Researcher: The target is the nickel uptake substrate-specific transmembrane region from Planctomycetes bacterium Pan216.

Target sequence: MRCCATGLSCVLLFGALGCGGSDGPELGRVEGTVTLDGKPLPAAEVTFKPIKGRPAQATTNEEGHYELVYGPGKQGAMVGENKISVSTRKPPEQGETLDDGRPNPDKGVPELVPAKYNEETTLKRDVKPGSNTIDLELQSK

Starting binder: SRLRYYYRVMRSKDWTIIRIKFRTKERELTVIIDIEDDIAQIWIYDEYGNEWEKEYDIKKGDLNFDDIEGEISEEDLEKIKRVVKRLIRKYYQ

Structure prediction before any mutation:
């Protein structure tokens, strides 16, 4: 940085790194683990829906771990309050979807998660700037 | 041949989210639709970092994809538009 005139702390030029005039929303990185009745819940789709704006989504791995994706090259979810939906219902694998958008009659994997965590979700979490670890400990009852 | 795609639907009492993945000749396109009341917010992106955003008034029925045309063939865009409108109608109350 060329502004070393007044102090030895011109090396703090990292403050200038925030000079971007981004129109996109502020994102917080989100990762965590989903369990159902204390057991890792694999292959579950996790959705973080902000009050306004684009949702972020992920699918849990075999250990129930997820990392949210907002878009290409954009990790995380919008900062602020998010409603969370978790669902294991899986669309039919490899089948062509009909042009009229009807789902394949093969429903794939059934829903294992109670409606209170998806269709009737009341899960809410606050996403902060930076990194967030958000574990979702779901109960079947 | 037919345009290949699949979708998932996530619902709450106040919103419906439809996520569609289209496989075109040129790219994979993700379409996210958030239906709240009579308005669908639509986000579209590909794996190359291109993004488009649309607000669609479901009752007035005007959905414009002209700004995407240069990136996706006109034929595929017409099919994508048909699928998007059909799915919105299916899940819109």
């Amino acid at each position: 940085m060329r502004c070393c005139a007044t102090g030895l702390s011109c090396v703090l030029l990292f403050g200038a790194l925030g000079c971007g005039g981004s129109d996109g929303p502020e994102l917080g990185r989100v990762e965590g683990t989903v369990t159902l009745d204390g057991k890792p819940l694999p292959a579950a789709e996790v959705t973080f829906k902000p009050i306004k704006g684009r949702p972020a989504q992920a699918t849990t791995n075999e250990e129930g771990h997820y990392e949210l994706v907002y878009g290409p090259g954009k990790q995380g979810a919008m900062v602020g309050e998010n409603k969370i939906s978790v669902s294991t219902r899986k669309p039919p694998e490899q089948g062509e979807t009909l042009d009229d958008g009807r789902p394949n009659p093969d429903k794939g994997v059934p829903e294992l998660v109670p409606a209170k965590y998806n269709e009737e979700t009341t899960l809410k979490r606050d996403v902060k700037p930076g990194s967030n670890t958000i574990d979702l400990e779901l109960q079947s009852k | 041949s037919r345009l290949r795609y699949y979708y998932r639907v996530m619902r709450s009492k106040d919103w419906t989210i439809i996520r569609i993945k289209f496989r075109t000749k040129e790219r994979e396109l993700t379409v996210i639709i958030d239906i709240e009341d009579d308005i669908a917010q639509i986000w579209i992106y590909d794996e190359y970092g291109n993004e488009w955003e649309k607000e669609y008034d479901i009752k007035k029925g005007d959905l414009n994809f002209d700004d995407i045309e240069g990136e996706i063939s006109e034929e595929d865009l017409e099919k994508i538009k048909r699928v998007v409108k059909r799915l919105i109608r299916k899940y819109y109350q």

Modeller: Every structure and binding outcome discussed here is predicted by computation rather than measured.

Researcher: The first step is I17Q+D34E in the binder. What do the original residues touch?

Modeller: I17, on strand 2, rests against target K49 and P55, while D34, on strand 3, forms a salt bridge with that same lysine. Computed binding goes down, so the starting design remains the incumbent. E34 keeps the bridge, but Q17 holds only P55, and binder E36 loses its own bridge to K49. A polar glutamine may support the lysine's hydrocarbon stem less well than isoleucine, though either swap could contribute.

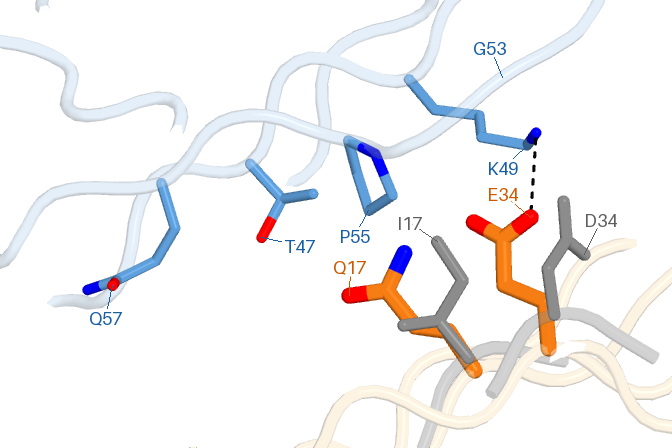
I17Q+D34E near target T47, K49 and P55, with old side chains in gray, new ones in orange and target residues in blue. Each close-up shows one of several predicted models, with close polar atoms joined by dashes; the description keeps to bonds found in a majority of the models.

Researcher: What about Y5S+R86N?

Modeller: Y5, on strand 1, only grazes target D99, and R86, on the binder's helix, has no lasting contact. Computed binding is essentially unchanged, and the swaps are not kept. S5 brushes target G95, E96 and T97, suggesting that one marginal contact replaces another.

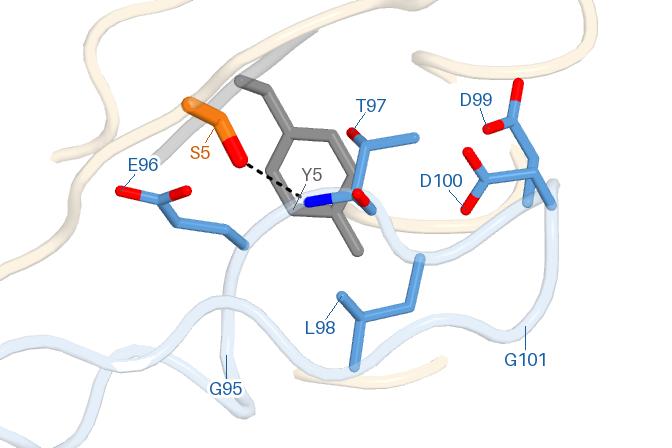
Y5S beside the target stretch from G95 to G101.

Researcher: How does E47D+E51H fare?

Modeller: E47 sits in a loop without a steady partner, whereas E51, on strand 5, makes salt bridges with target R54 and K74. This variant underperforms in silico. H51 leans on target P72 instead, and the binder shifts, gaining contacts along strand 1 while its I17 leaves target P55. Since D47 stays disengaged, losing the negative charge at 51 is the likelier cause.

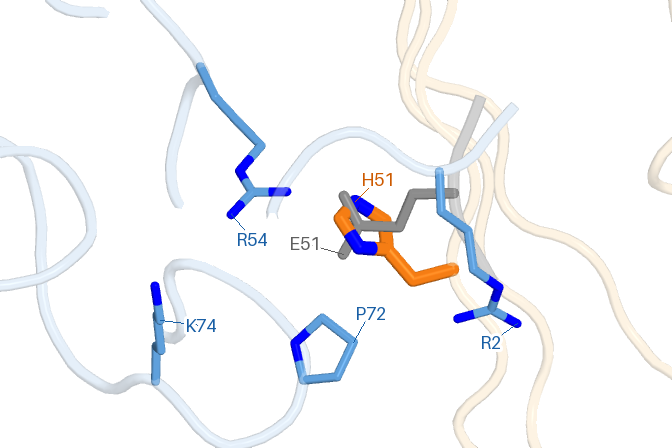
E51H with target R54, P72 and K74.

Researcher: And R19Q+E51K?

Modeller: R19, on strand 2, pairs with target E45 and both lies against and hydrogen-bonds to target Q57. E51 has its bridges to the two basic residues. Computed binding falls. Q19 retains just the hydrogen bond, and K51 finds no stable partner. Both swaps remove favorable charge pairs, which new contacts from binder R8 and R23 apparently cannot replace.

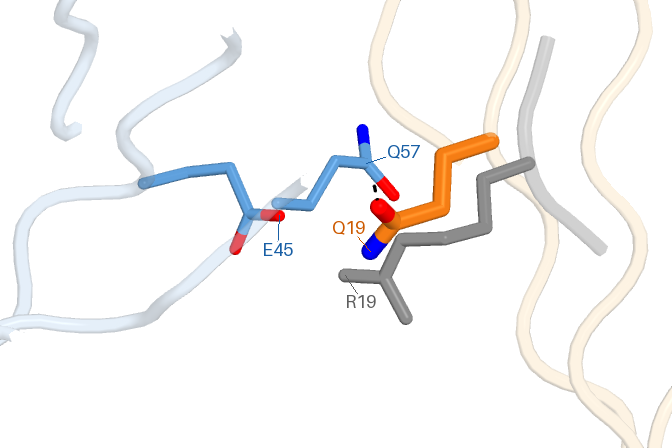
R19Q with target E45 and Q57.

Researcher: What happens with R8N+K90W?

Modeller: R8, on strand 1, lies against target E45 in a salt bridge, and the binder's K90, on the helix, touches nothing consistently. The result is about level with the incumbent in silico, so neither swap is adopted. In a shifted pose, N8 hydrogen-bonds to E45, W90 meets target G101 and R102, and binder Y7 reaches target P103. Either the bridge is dispensable or these gains offset its loss.

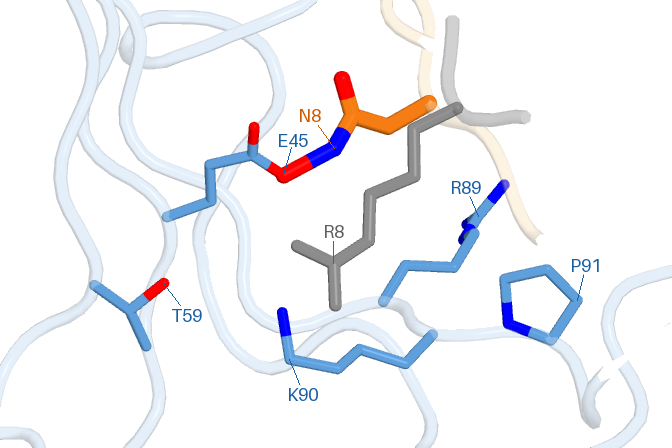
R8N among target E45, T59, R89, K90 and P91.

Researcher: Next is D34T+E36K.

Modeller: Both original acids sit on strand 3 and bridge to target K49. With them replaced, computed binding goes down. T34 still touches the lysine but has no charge to offer, and K36 makes no steady contact. That lysine seems to prefer acidic neighbors.

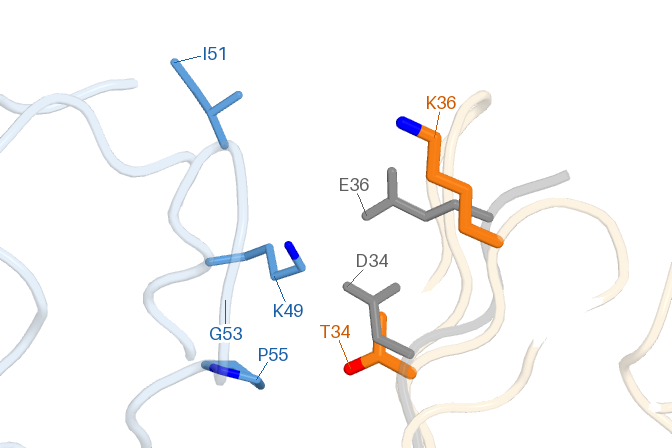
D34T+E36K around target K49, I51, G53 and P55.

Researcher: What does R11K+E51Y do?

Modeller: R11, on strand 1, shares a backbone hydrogen bond with target E119, and E51 pairs with target R54 and K74. The design underperforms the incumbent in silico. K11 merely skims target N118 and E119, while Y51 hydrogen-bonds to R54. A neutral hydroxyl is probably a poor substitute for the carboxylate, although the lost backbone bond may matter too.

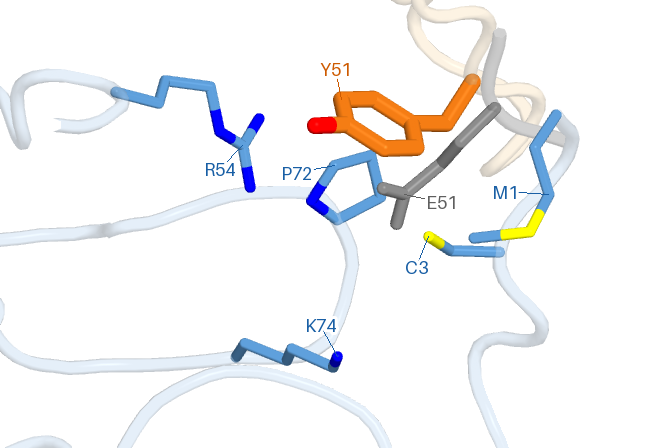
E51Y near target R54, P72 and K74.

Researcher: How about W15Y+K90Y?

Modeller: W15, on strand 2, lies against target K49, and binder K90 has no regular partner. Computed binding goes up, and both swaps enter the new incumbent. Y15 keeps the K49 contact, adds target K83 and hydrogen-bonds to target S85, while Y90 stays unengaged. Position 15 is the plausible source, though it is not isolated: tyrosine offers a ring for the lysine stems and a hydroxyl for the serine.

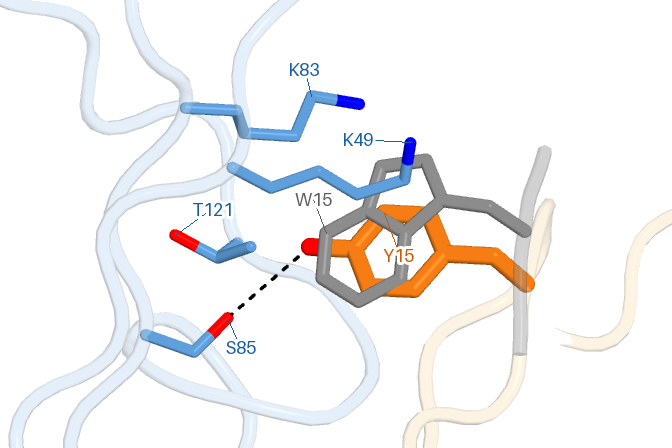
W15Y with target K49, K83, S85 and T121.

Researcher: From that incumbent, what comes of R4Y+Y15Q?

Modeller: R4, in a loop, forms a salt bridge with target E93, and Y15 has the contacts just described. Computed binding drops sharply. Y4 only grazes target R102, Q15 keeps target K49 alone, and the binder moves, with its E36 losing the bridge to K49. Glutamine probably cannot fill the space as a ring does, but the lost R4 bridge may share the blame.

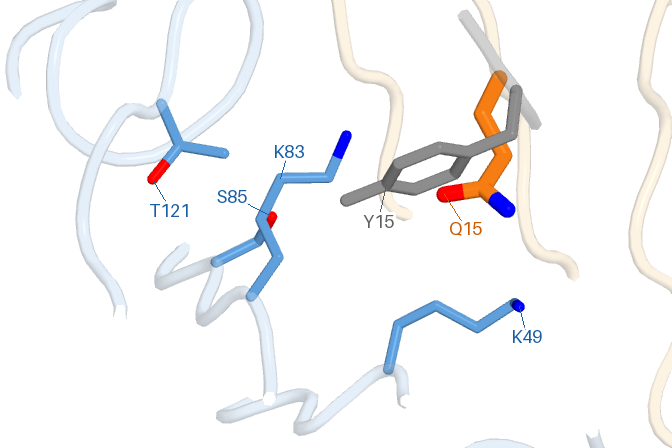
Y15Q with target K49, K83, S85 and T121.

Researcher: Take R8L+M10E, both on strand 1.

Modeller: In this incumbent, R8 bridges to target E45, touches target K90 and hydrogen-bonds to the backbone of target A43. M10 spreads over target E45, T47, S85 and S87. The pair underperforms in silico. L8 keeps the packing without the polar bonds, and E10 contacts only S85, to which it hydrogen-bonds. An acid may be unwelcome so near E45, and the losses at 8 could add to the cost.

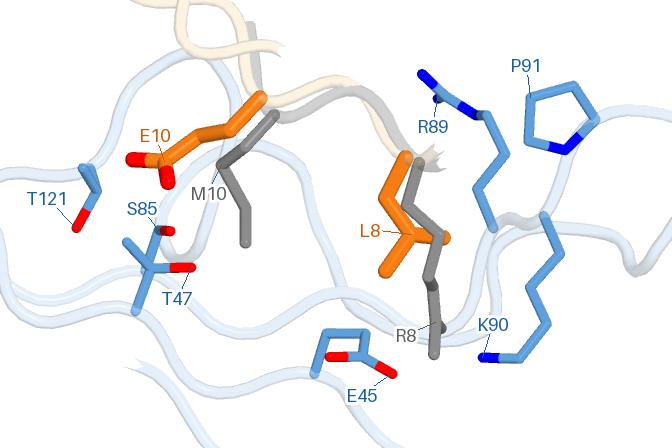
R8L+M10E near target E45, T47, S85 and K90.

Researcher: And M10Y+R86D?

Modeller: M10 covers that same patch of target strands, while R86 on the helix lightly brushes target Q94. Here computed binding goes down. Y10 touches only target E45, D86 has no steady contact, and binder R8 ends up close to the like-charged target K90. A rigid ring likely follows this surface less well than flexible methionine.

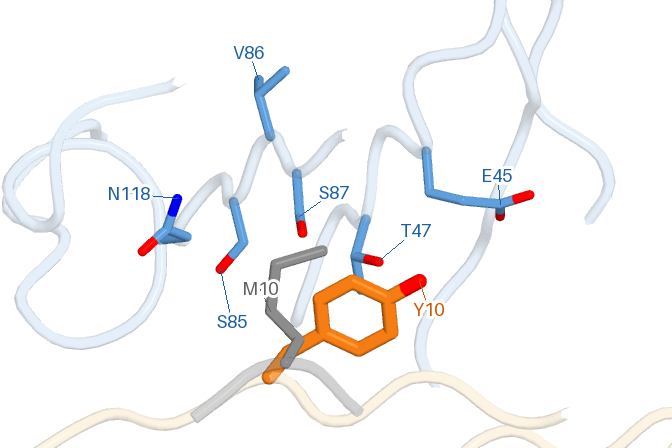
M10Y with target E45, T47, S85, V86 and S87.

Researcher: What is predicted for Y7L+L87R?

Modeller: Y7, on strand 1, rests on target P91, and L87, on the helix, has no persistent target contact. This design outperforms the incumbent in silico and replaces it, carrying both swaps forward. Neither new side chain holds on to the target. The pose shifts, binder S12 gains a hydrogen bond to the backbone of target E119, and binder E51 stops touching target P72. The benefit may be indirect, as the swapped residues' contacts do not explain it.

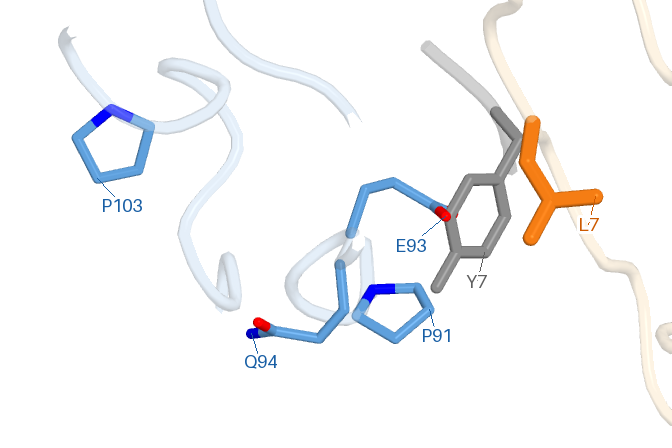
Y7L with target P91, E93, Q94 and P103.

Researcher: Then comes Y5L+W43R.

Modeller: Y5 now skims target Q94, and W43, on strand 4, lies across target G53, R54 and P55. Computed binding goes down by a large margin. L5 settles against Q94, but R43 puts a positive charge beside R54. The binder shifts and loses contacts at its S12, I17 and R19, despite a new bridge from its E53 to R54. Repulsion and the loss of a broad aromatic face are the likely reasons.

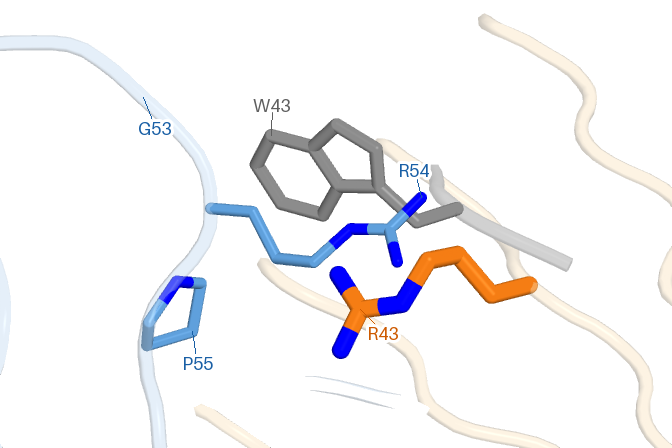
W43R against target G53, R54 and P55.

Researcher: Where does R8F+E51R land?

Modeller: R8 currently lies along target E45 and K90, and E51 still bridges target R54 and K74. The variant underperforms badly in silico. F8 keeps only E45, and R51 trades both bridges for a like charge near K74. Binder M10 also leaves target T47, and binder Y45 leaves target G71. The charge reversal probably does much of the harm.

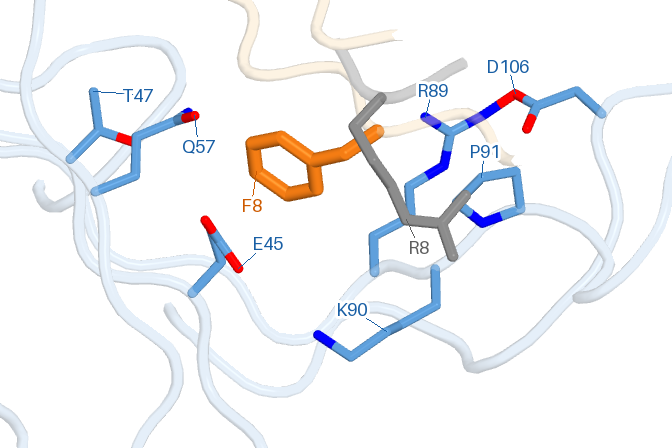
R8F among target E45, T47, Q57 and K90.

Researcher: What about D14E+R87Q?

Modeller: D14, in a binder loop, forms a salt bridge with target K83, and binder R87 has no stable target partner. Computed binding declines. E14 preserves the bridge and Q87 remains unengaged, but binder S12 loses its hydrogen bond to target E119. The local contacts give no clear explanation, and either swap might subtly alter how the binder sits.

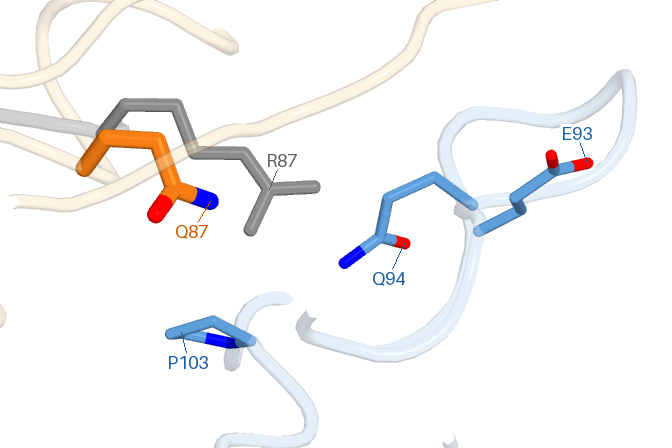
R87Q with target E93, Q94 and P103.

Researcher: How does R19G+D46E compare?

Modeller: R19 engages target E45 and Q57, while D46, on strand 4, just reaches target P72. It underperforms the incumbent in silico. G19 hardly meets Q57 and has no bridge, and E46 behaves much like the aspartate. Binder R8 and I32 also lose their packing against target K90 and R54, respectively. Removing the arginine is the probable cost, and glycine may loosen the strand as well.

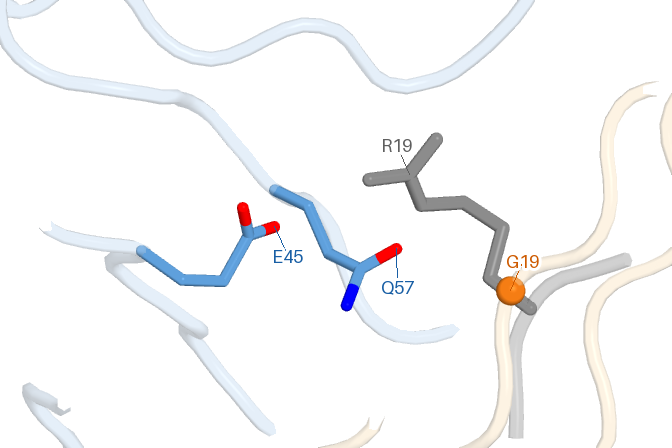
R19G with target E45 and Q57.

Researcher: And I17T+R87Q?

Modeller: I17 nestles against target K49 and P55, and R87 makes no sustained contact. Computed binding falls steeply. T17 only grazes P55, Q87 stays free, and the pose changes, breaking the bonds from binder S12, Y15 and E36 to target E119, S85 and K49, respectively. R87Q accompanies a milder fall when paired with D14E, so the smaller, more polar threonine probably adds damage of its own.

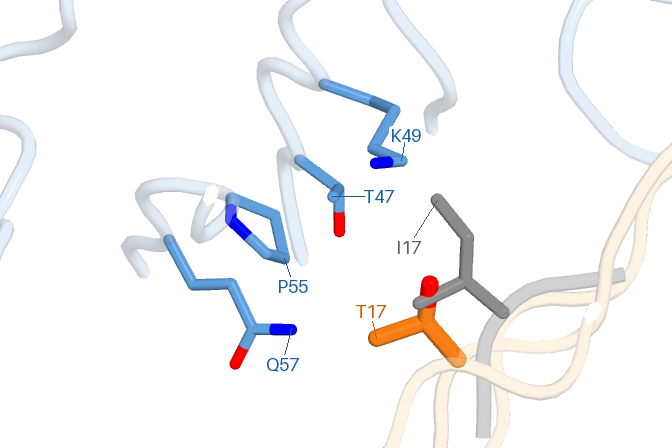
I17T with target T47, K49, P55 and Q57.

Researcher: What follows from Y15T+E51M?

Modeller: Y15 contacts target K49, K83 and S85, and E51 pairs with target R54 and K74. In silico, this step underperforms heavily. T15 has just a hydrogen bond to K83, and M51 touches R54 without any charge pairing. As the binder shifts, its M10 slips off target E45, V86 and S87. Losing the ring and losing the acid likely both count.

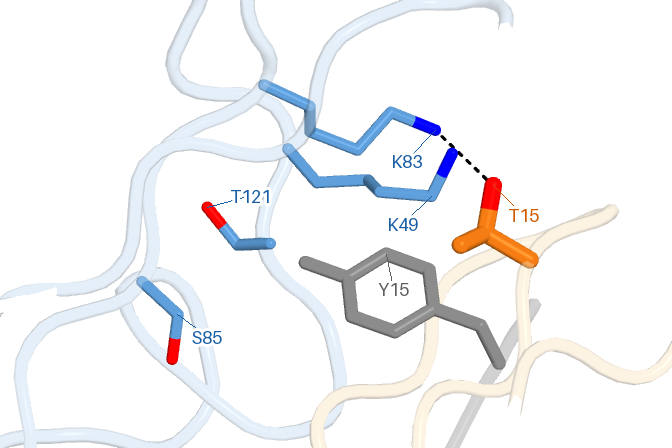
Y15T with target K49, K83, S85 and T121.

Researcher: And R8K+E51F?

Modeller: R8 starts against target E45 and K90, with E51 in its usual bridges. Computed binding goes far down. K8 leaves K90 but gains a salt bridge with E45, while F51 merely rests on target R54. Since position 8 keeps its charge, the missing glutamate is the stronger suspect.

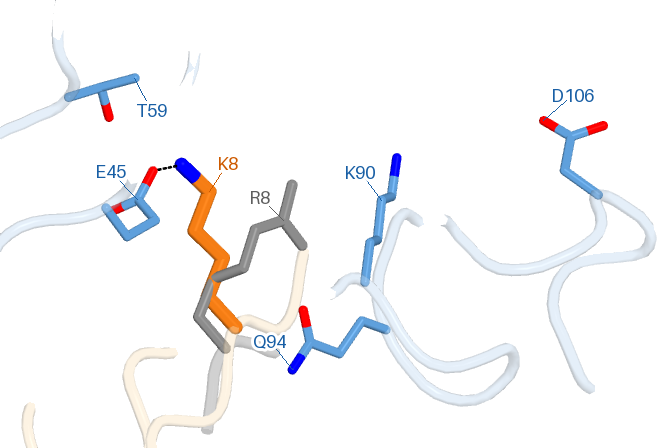
R8K near target E45, T59, K90 and Q94.

Researcher: Which design is best overall?

Modeller: It is the incumbent carrying Y7L+W15Y+L87R+K90Y, which far outperforms the start in silico and has a confidently predicted interface.

Final binder: SRLRYYLRVMRSKDYTIIRIKFRTKERELTVIIDIEDDIAQIWIYDEYGNEWEKEYDIKKGDLNFDDIEGEISEEDLEKIKRVVKRRIRYYYQ

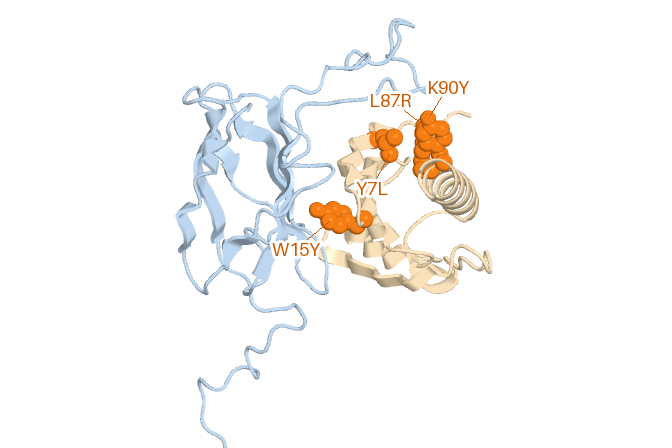
The final complex, with the target in pale blue, the binder in pale orange and side chains that differ from the start as orange spheres.

Researcher: So what does this target want from a binder?

Modeller: The predictions favor a sheet that presents acids to the target's basic residues: binder E51 to R54 and K74, D34 and E36 to K49, and the loop residue D14 to K83. Every design replacing E51 underperforms in silico, whether the substitute is aromatic, aliphatic or basic. In the opposite direction, binder R19 supplies a positive charge for target E45 and a hydrogen bond for Q57.

Among those charges, they favor well-fitted nonpolar surfaces. Binder position 15 suits a tyrosine that touches target K49 and K83 and bonds to S85. Position 10 suits a flexible methionine over target E45, T47 and S85 to S87, position 17 an isoleucine against target K49 and P55, and position 43 a broad ring over target G53 to P55. Binder I32 adds packing on target R54 and P55, binder Y45 covers target G71 and P72, and binder S12 and K13 bond to the backbone of target E119.

The predictions argue against positive charges facing target K49, R54 or K74, smaller or more polar residues at binder 15 and 17, an acid or a ring at 10, and a shortened side chain at 19. Binder L7 and R87 are worth keeping for a possible effect on the pose. Because the swaps all come in pairs, each preference at a single position remains an inference.